The target is a self-protective colicin-like immunity protein from Dyadobacter, possibly a single domain of it. Its site is a patch of helix and loop residues, addressed here by an 89-residue minibinder.

Target sequence: MVSNLKAQTDNLFQELITLLTAESKFDSYNSQFLQYVQEKHHFIQQNTDEAEVLEAIRGINRYSDEFSFTDINTKKIKVTIDNLYNLANRS

Starting binder sequence: PIRRVDAREGEREFTAYALMYVNPRAKIPGHVVPVADILAEEKETGRPWLVRIVMPIEKEVYAEASEDEITRKAVSRALKVIRREIAAE

This is the structural model for those sequences.
Amino acid sequence: MVSNLKAQTDNLFQELITLLTAESKFDSYNSQFLQYVQEKHHFIQQNTDEAEVLEAIRGINRYSDEFSFTDINTKKIKVTIDNLYNLANRS
Amino acid sequence: PIRRVDAREGEREFTAYALMYVNPRAKIPGHVVPVADILAEEKETGRPWLVRIVMPIEKEVYAEASEDEITRKAVSRALKVIRREIAAE
Repeated sequence: MVSNLKAQTDNLFQELITLLTAESKFDSYNSQFLQYVQEKHHFIQQNTDEAEVLEAIRGINRYSDEFSFTDINTKKIKVTIDNLYNLANRS
Repeated sequence: PIRRVDAREGEREFTAYALMYVNPRAKIPGHVVPVADILAEEKETGRPWLVRIVMPIEKEVYAEASEDEITRKAVSRALKVIRREIAAE
């Protein structure tokens, strides 16, 4: 089975967006991070430059530190962001 | 009632005292708007911080949330504010 990096990245973005949508319902302040992630997801879908994709994911990682999440989702969100970074860094 | 929460932000430990109430005049459709007045004291220095957190929650989510969850989330946000203010000194 051949999987491509773009498809794996898209799956991780969808998971992150699902988690952040739930977090934004618990605290509207988190909608800022959700919107940022959605914008970067859209950017990455339209951009083939690997350096710019990596910088977008680095931006997500840095910005995430400005937000607090519920106990239920904190670990999942951090792991999903780490997985995005690791995947983007492997090429 | 005032709730006491021990919490950590980065390398700093805090004791936080949170008073929670709902703002009945908030006009955010579909939301309940809890407000937390939080006095946080850094354990090592005793340095006090007073932070107000406004946390609009969708009303269906609010109905299922515990007061403890809401309080801990508000304290966690307050500590992020404090971290940013310390970094700006």

The site spans target K25 to N30 and D65 to I72. In the starting design, binder M55, I57, V61, A65 and K73 surround target F26, while the backbones of binder P56 and E58 hydrogen-bond to target S28 and K25. Lysines and arginines on binder helix 2 form salt bridges with target D27, D65 and E66.

All structures and binding effects here come from computation, not from laboratory measurement. Each variant is made from, and compared with, the best design so far, and every mutation is in the binder.

Would I70F, in helix 2, disrupt binding to the target?

Result: Yes, predicted binding is severely disrupted. I70 only grazes target F26, and with phenylalanine the binder cannot be placed reliably. The larger ring may not fit, though there are no dependable contacts to confirm this.

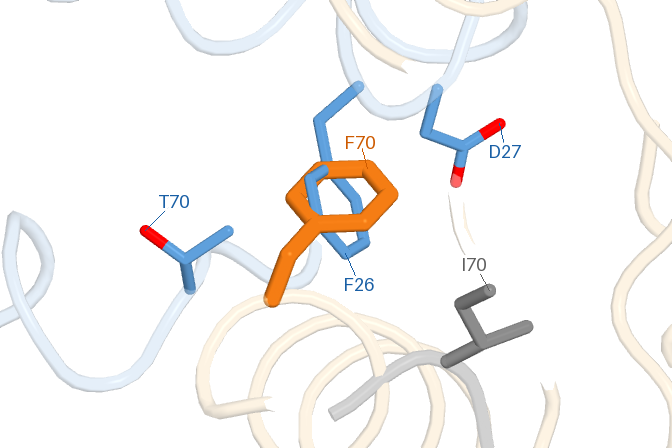
I70F overlaid on the earlier pose near target F26, D27 and T70, with the old side chain gray, the new one orange and target residues blue. Only one of the repeated predictions is pictured each time, with dashes for its possible hydrogen bonds; the text counts only contacts that most of the models share.

How does I86E, in helix 2, rate: helpful, harmful or neutral?

Result: Helpful, by prediction, and I86E is carried forward. Neither side chain makes lasting contact with the target, and binder S76 loses its hydrogen bonds to target S68, so the contacts do not explain the gain.

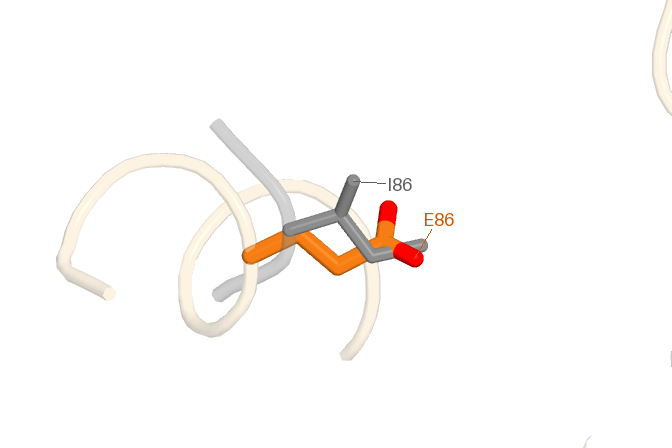
I86E, with no target residue close enough to be drawn.

Put plainly, does the loop mutation P56I help or harm binding?

Result: It helps predicted binding, and P56I is kept. Like proline, isoleucine rests against target S28 and shares a backbone-to-backbone hydrogen bond with it, although a second bond to S28 goes. Elsewhere, binder K73 gains a hydrogen bond to target N30, and binder S76 recovers its bonds to target S68. Removing the constraint of the proline ring may let the binder settle better.

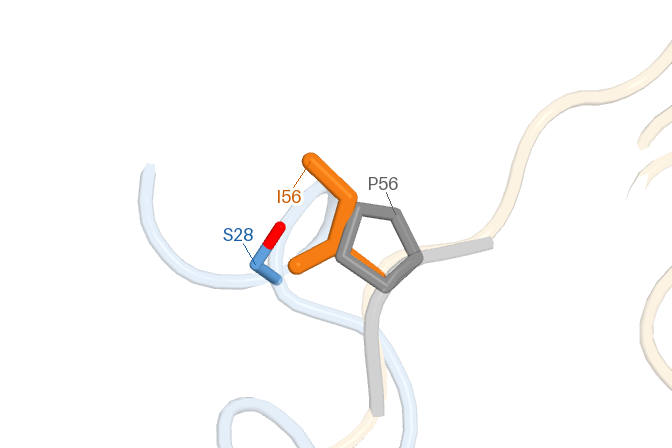
P56I beside target S28.

Before ordering E69D, in helix 2, should we expect better or worse binding?

Result: Worse; predicted binding drops sharply. E69 lightly brushes target F26 and I72, while the aspartate variant finds no dependable binding position. The charge is unchanged, so the shorter reach or aspartate's poorer fit to helices may be responsible.

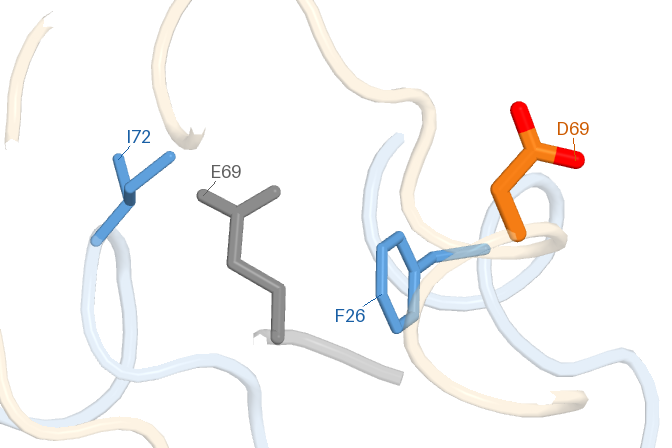
E69D overlaid on the earlier pose, with target F26 and I72.

Would the loop mutation A65L disrupt binding?

Result: Yes, modelled binding is far weaker. Leucine lies against target F26 as alanine does, but binder K73 loses its hydrogen bond to target N30. The extra bulk may nudge neighbouring residues out of place.

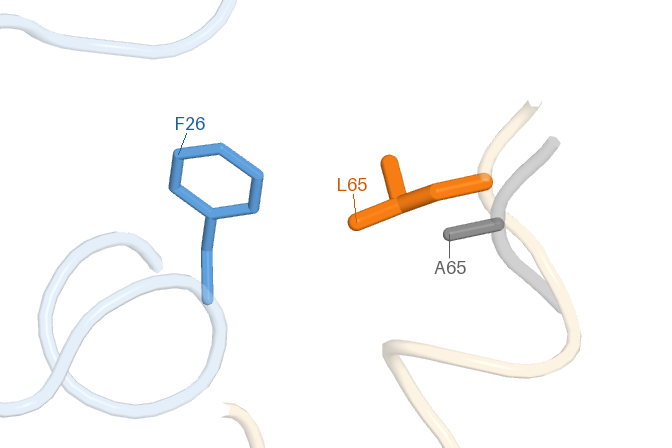
A65L next to target F26.

Rate the loop mutation E58Q: does it help, hurt or make no difference?

Result: It hurts predicted binding badly. E58 lies against target K25 and hydrogen-bonds to it backbone to backbone, whereas the glutamine variant yields no trustworthy complex. Glutamine is similar in size but neutral, which suggests that a negative charge near the lysine matters.

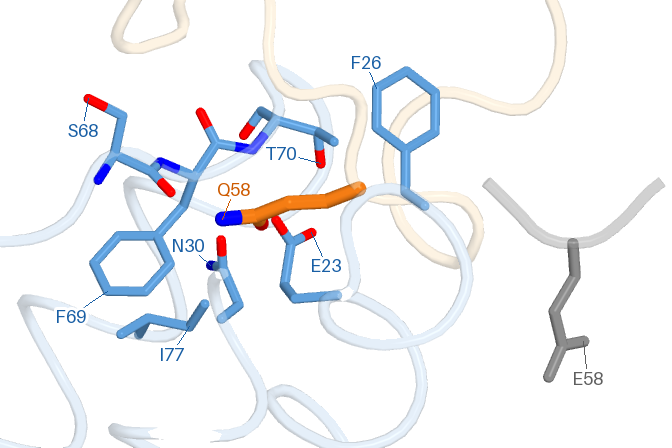
E58Q overlaid on the earlier pose, with target residues including E23, F26 and F69.

In plain terms, does the loop mutation I56T help or harm?

Result: It harms predicted binding greatly. Threonine keeps isoleucine's contacts with target S28, but the hydrogen bonds from binder K73 to target N30 and from binder S76 to target S68 vanish. Helix 2 may shift, although the local contacts do not show why.

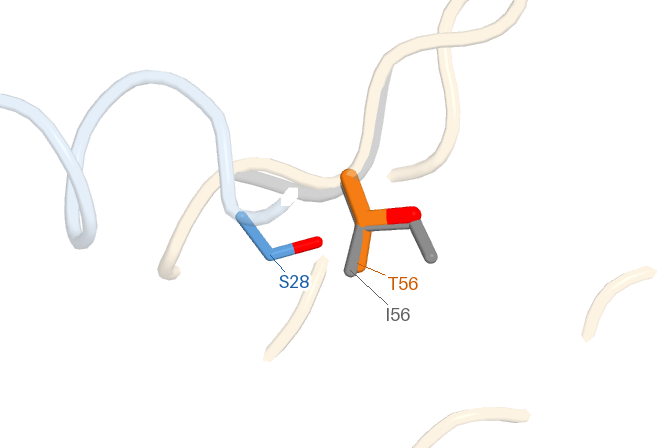
I56T alongside target S28.

If we order the loop variant E58D, is it likely to bind better or worse?

Result: Neither; predicted binding is about the same, and E58 stays. Aspartate preserves the packing and backbone bond with target K25, and binder E69 now settles against target F26. This fits the idea that charge matters more than length at position 58.

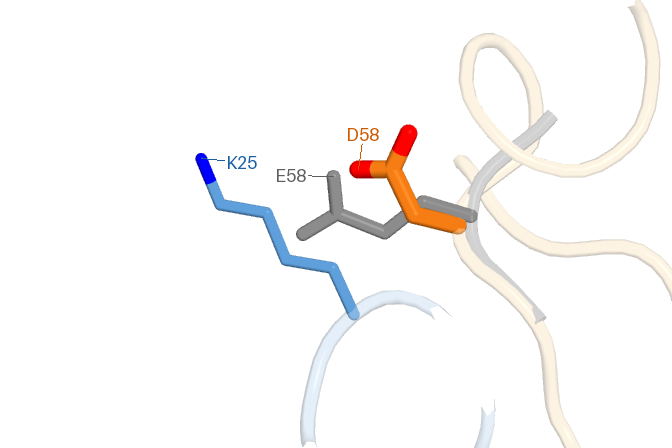
E58D beside target K25.

Would M55H, in strand 4, disrupt binding?

Result: Yes, computed binding falls steeply. M55 lies across target F26 and D27, and with histidine no reliable arrangement emerges. A rigid, more polar ring is probably a poor substitute for a flexible, nonpolar chain here.

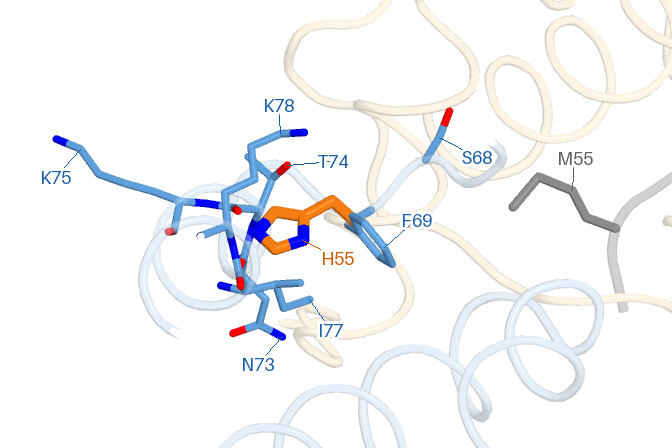
M55H overlaid on the earlier pose, with target residues including S68, F69 and T74.

Is E69V, in helix 2, helpful, harmful or neutral?

Result: Very harmful, by prediction. Glutamate's light touch on target F26 and I72 gives way to an uncertain placement of the binder. Valine and aspartate are both shorter than glutamate and less suited to helices, so either feature could explain both losses.

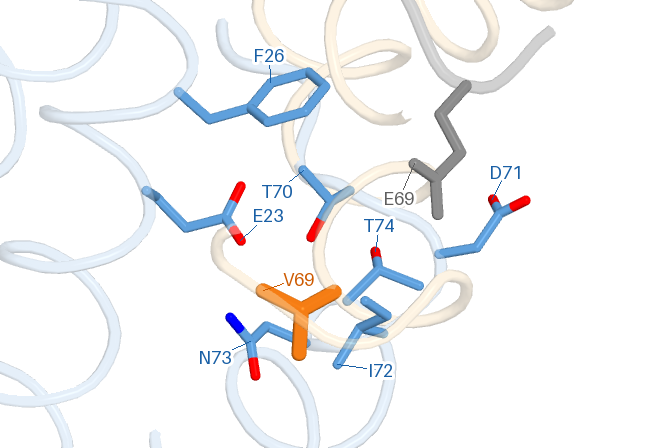
E69V overlaid on the earlier pose, with target residues including F26, D71 and I72.

Simply put, does K73Y, in helix 2, help or harm binding?

Result: It helps predicted binding, and K73Y joins I86E+P56I. Tyrosine retains lysine's packing against target F26, S68 and F69 and its hydrogen bond to N30. It exchanges the salt bridge to target D27 for packing and a hydrogen bond, and gives up the bond to the S68 backbone. Target F26 now rests against binder I70 and loses contact with binder M55 and A65. An uncharged, largely nonpolar side chain may suit this spot beside two phenylalanines better than lysine does.

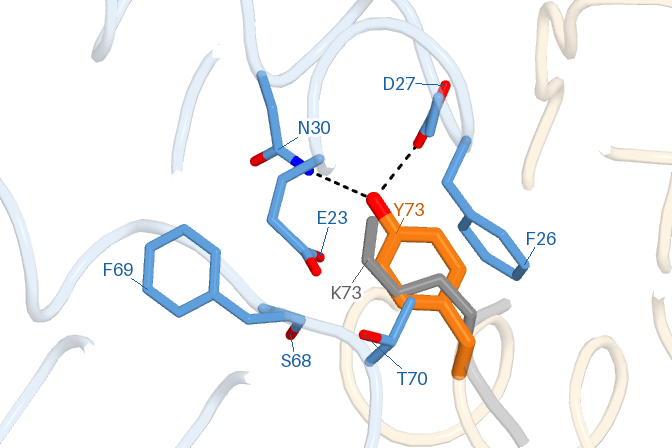
K73Y among target residues including F26, D27, N30, S68 and F69.

Is the loop variant E58W worth ordering: should it bind better or worse?

Result: Worse; predicted binding drops a long way. Glutamate contacts target K25, but the tryptophan variant has no convincing bound position. Lost charge, added bulk or both could be the cause.

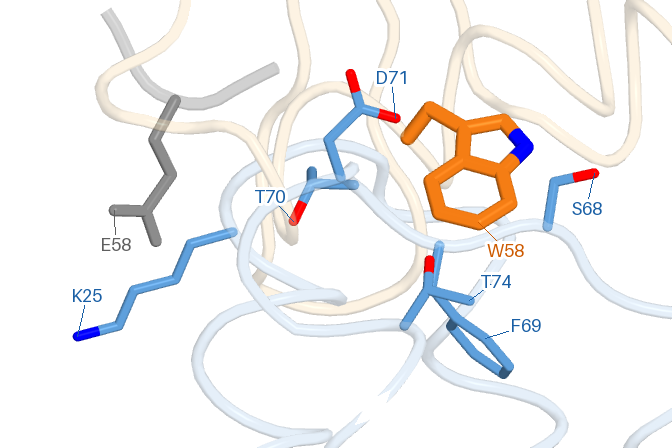
E58W overlaid on the earlier pose, with target residues including K25, F69 and T70.

Would the loop mutation I56N disrupt binding?

Result: No, modelled binding looks undisturbed, and I56 stays. In the best design so far, the I56 backbone hydrogen-bonds to target D27 as well as S28. Asparagine keeps both bonds and the packing against S28, which may be why its polarity costs nothing.

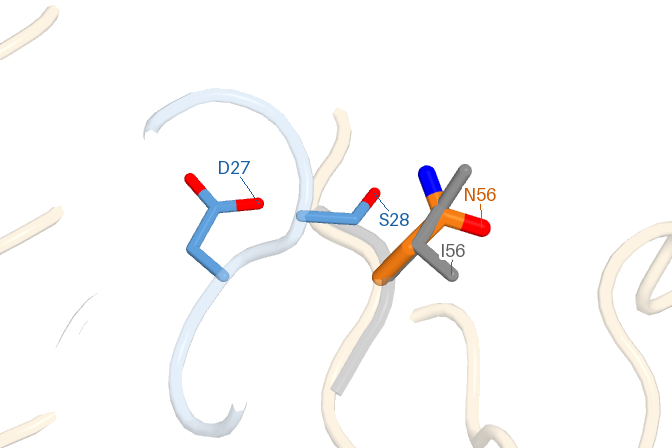
I56N with target D27 and S28.

How does I56M rate at the same position: helpful, harmful or neutral?

Result: Neutral in the prediction, so it is not adopted. Methionine reproduces isoleucine's contacts with target D27 and S28, consistent with a position that works mainly through its backbone.

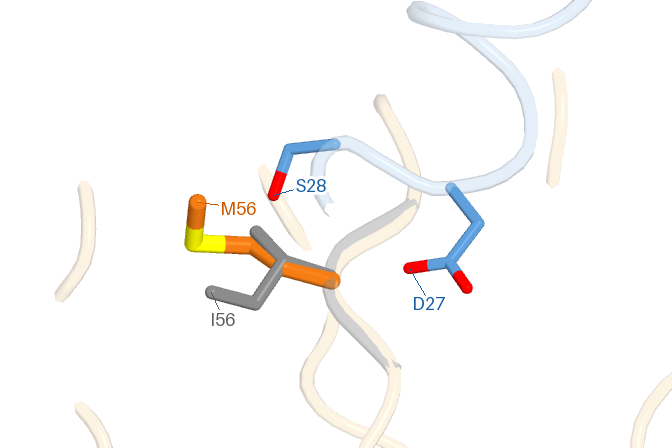
I56M next to target D27 and S28.

Plainly, does I70W, in helix 2, help or harm?

Result: It harms predicted binding. I70 now sits against target F26, whereas the larger tryptophan only skims it. Binder Y73 gains a hydrogen bond to the backbone of target S68, while binder S76 loses its backbone bond to that residue. Together with I70F, this suggests that aromatic rings fit poorly here.

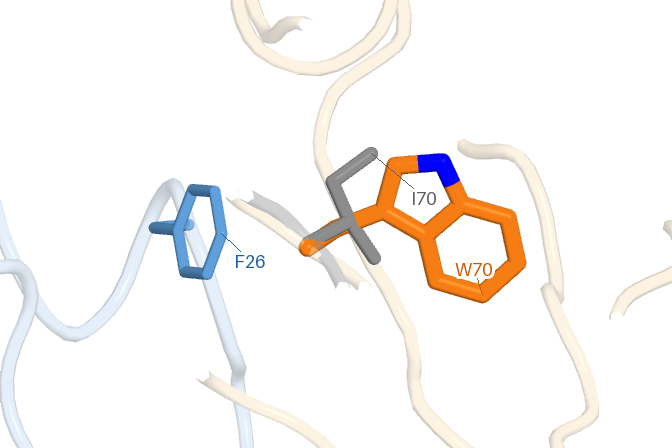
I70W beside target F26.

Before ordering Y73V, in helix 2, should we expect better or worse binding?

Result: Neither; predicted binding is about the same, and Y73 stays. Of tyrosine's contacts, valine keeps only target F26, and binder S76 loses its backbone bond to target S68. However, binder M55 regains target F26, and binder E69 meets target T70 and hydrogen-bonds to the backbone of target D71. These contacts may compensate, or having an uncharged residue against F26 may matter more than tyrosine's hydrogen bonds.

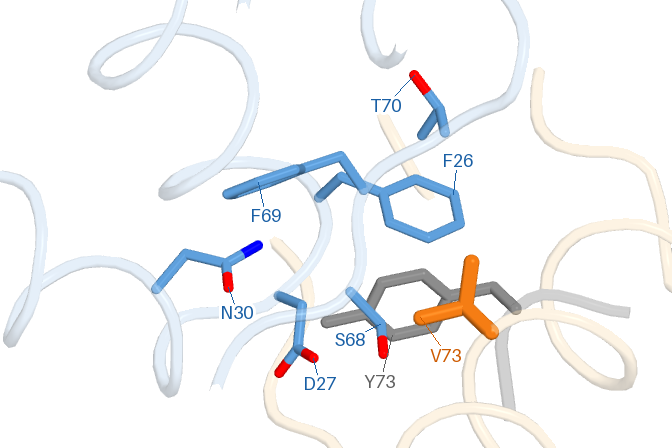
Y73V among target F26, D27, N30, S68, F69 and T70.

Would the loop mutation I56Y disrupt binding?

Result: No, computed binding is essentially unchanged, and I56 remains. Tyrosine gives up the packing against target S28 but holds the backbone bonds to D27 and S28, so that packing appears dispensable here.

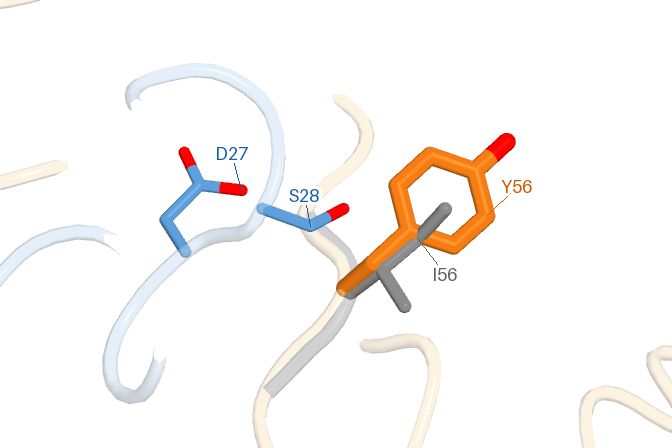
I56Y near target D27 and S28.

With K73Y now in place, is the loop mutation E58Q helpful, harmful or neutral?

Result: Harmful, with a large predicted loss. This time glutamine keeps the packing and backbone bond with target K25, and binder Y73 gains a bond to the backbone of target S68. But binder I56 no longer rests on target S28, binder I70 leaves target F26, and binder R83 loses its bond to the backbone of target D65. With the local contacts intact, the missing charge is again a plausible cause.

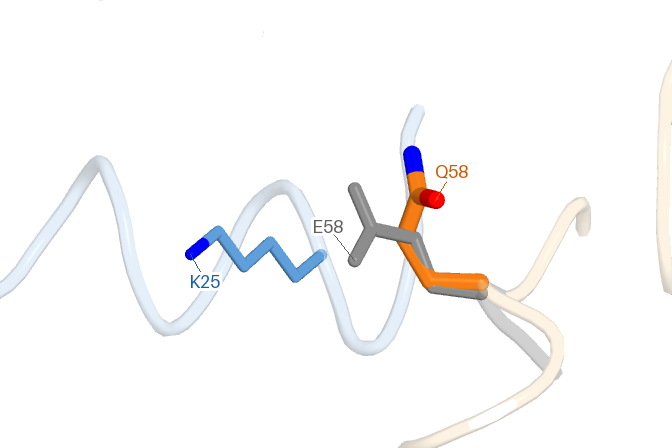
E58Q alongside target K25.

The best design overall is P56I+K73Y+I86E, which is predicted to bind far better than the starting design and has a confidently modelled interface.

Final binder sequence: PIRRVDAREGEREFTAYALMYVNPRAKIPGHVVPVADILAEEKETGRPWLVRIVMIIEKEVYAEASEDEITRYAVSRALKVIRREEAAE

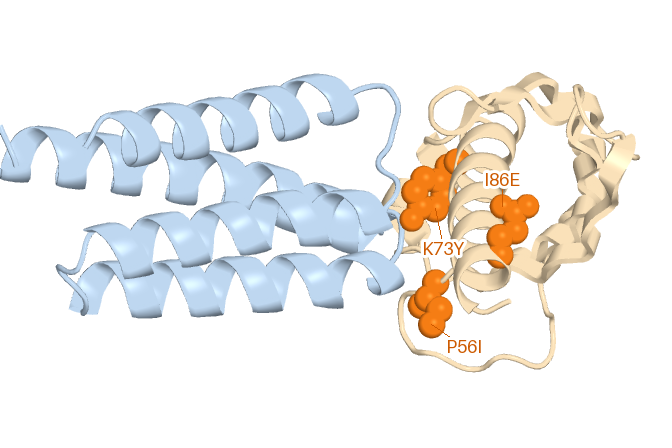
The whole final complex, with the target pale blue, the binder pale orange and the side chains of P56I+K73Y+I86E as orange spheres.

The predictions favor a binder that closely surrounds target F26, here with I57, V61, E69, I70 and Y73. At binder position 73, tyrosine improves on lysine and valine does about as well, pointing to an uncharged side chain that can pack. They favor keeping binder M55, A65, E69 and I70, and avoiding histidine at 55, leucine at 65, aspartate or valine at 69, and phenylalanine or tryptophan at 70.

In the binder loop that runs along target K25 to S28, they favor an acidic residue at 58 over glutamine or tryptophan. Position 56 seems to contribute mainly backbone hydrogen bonds: isoleucine, asparagine, methionine and tyrosine all serve alongside Y73, while proline and threonine fall short of isoleucine alongside K73.

Along helix 2, the final model pairs binder R72 with target D71, binder R77 with target D27, and binder K80 and R83 with target D65, while binder S76 hydrogen-bonds to target S68. This suggests keeping basic side chains opposite the target's acids, although no variant tests these positions. Outside the contact surface, the predictions favor glutamate over isoleucine at binder position 86.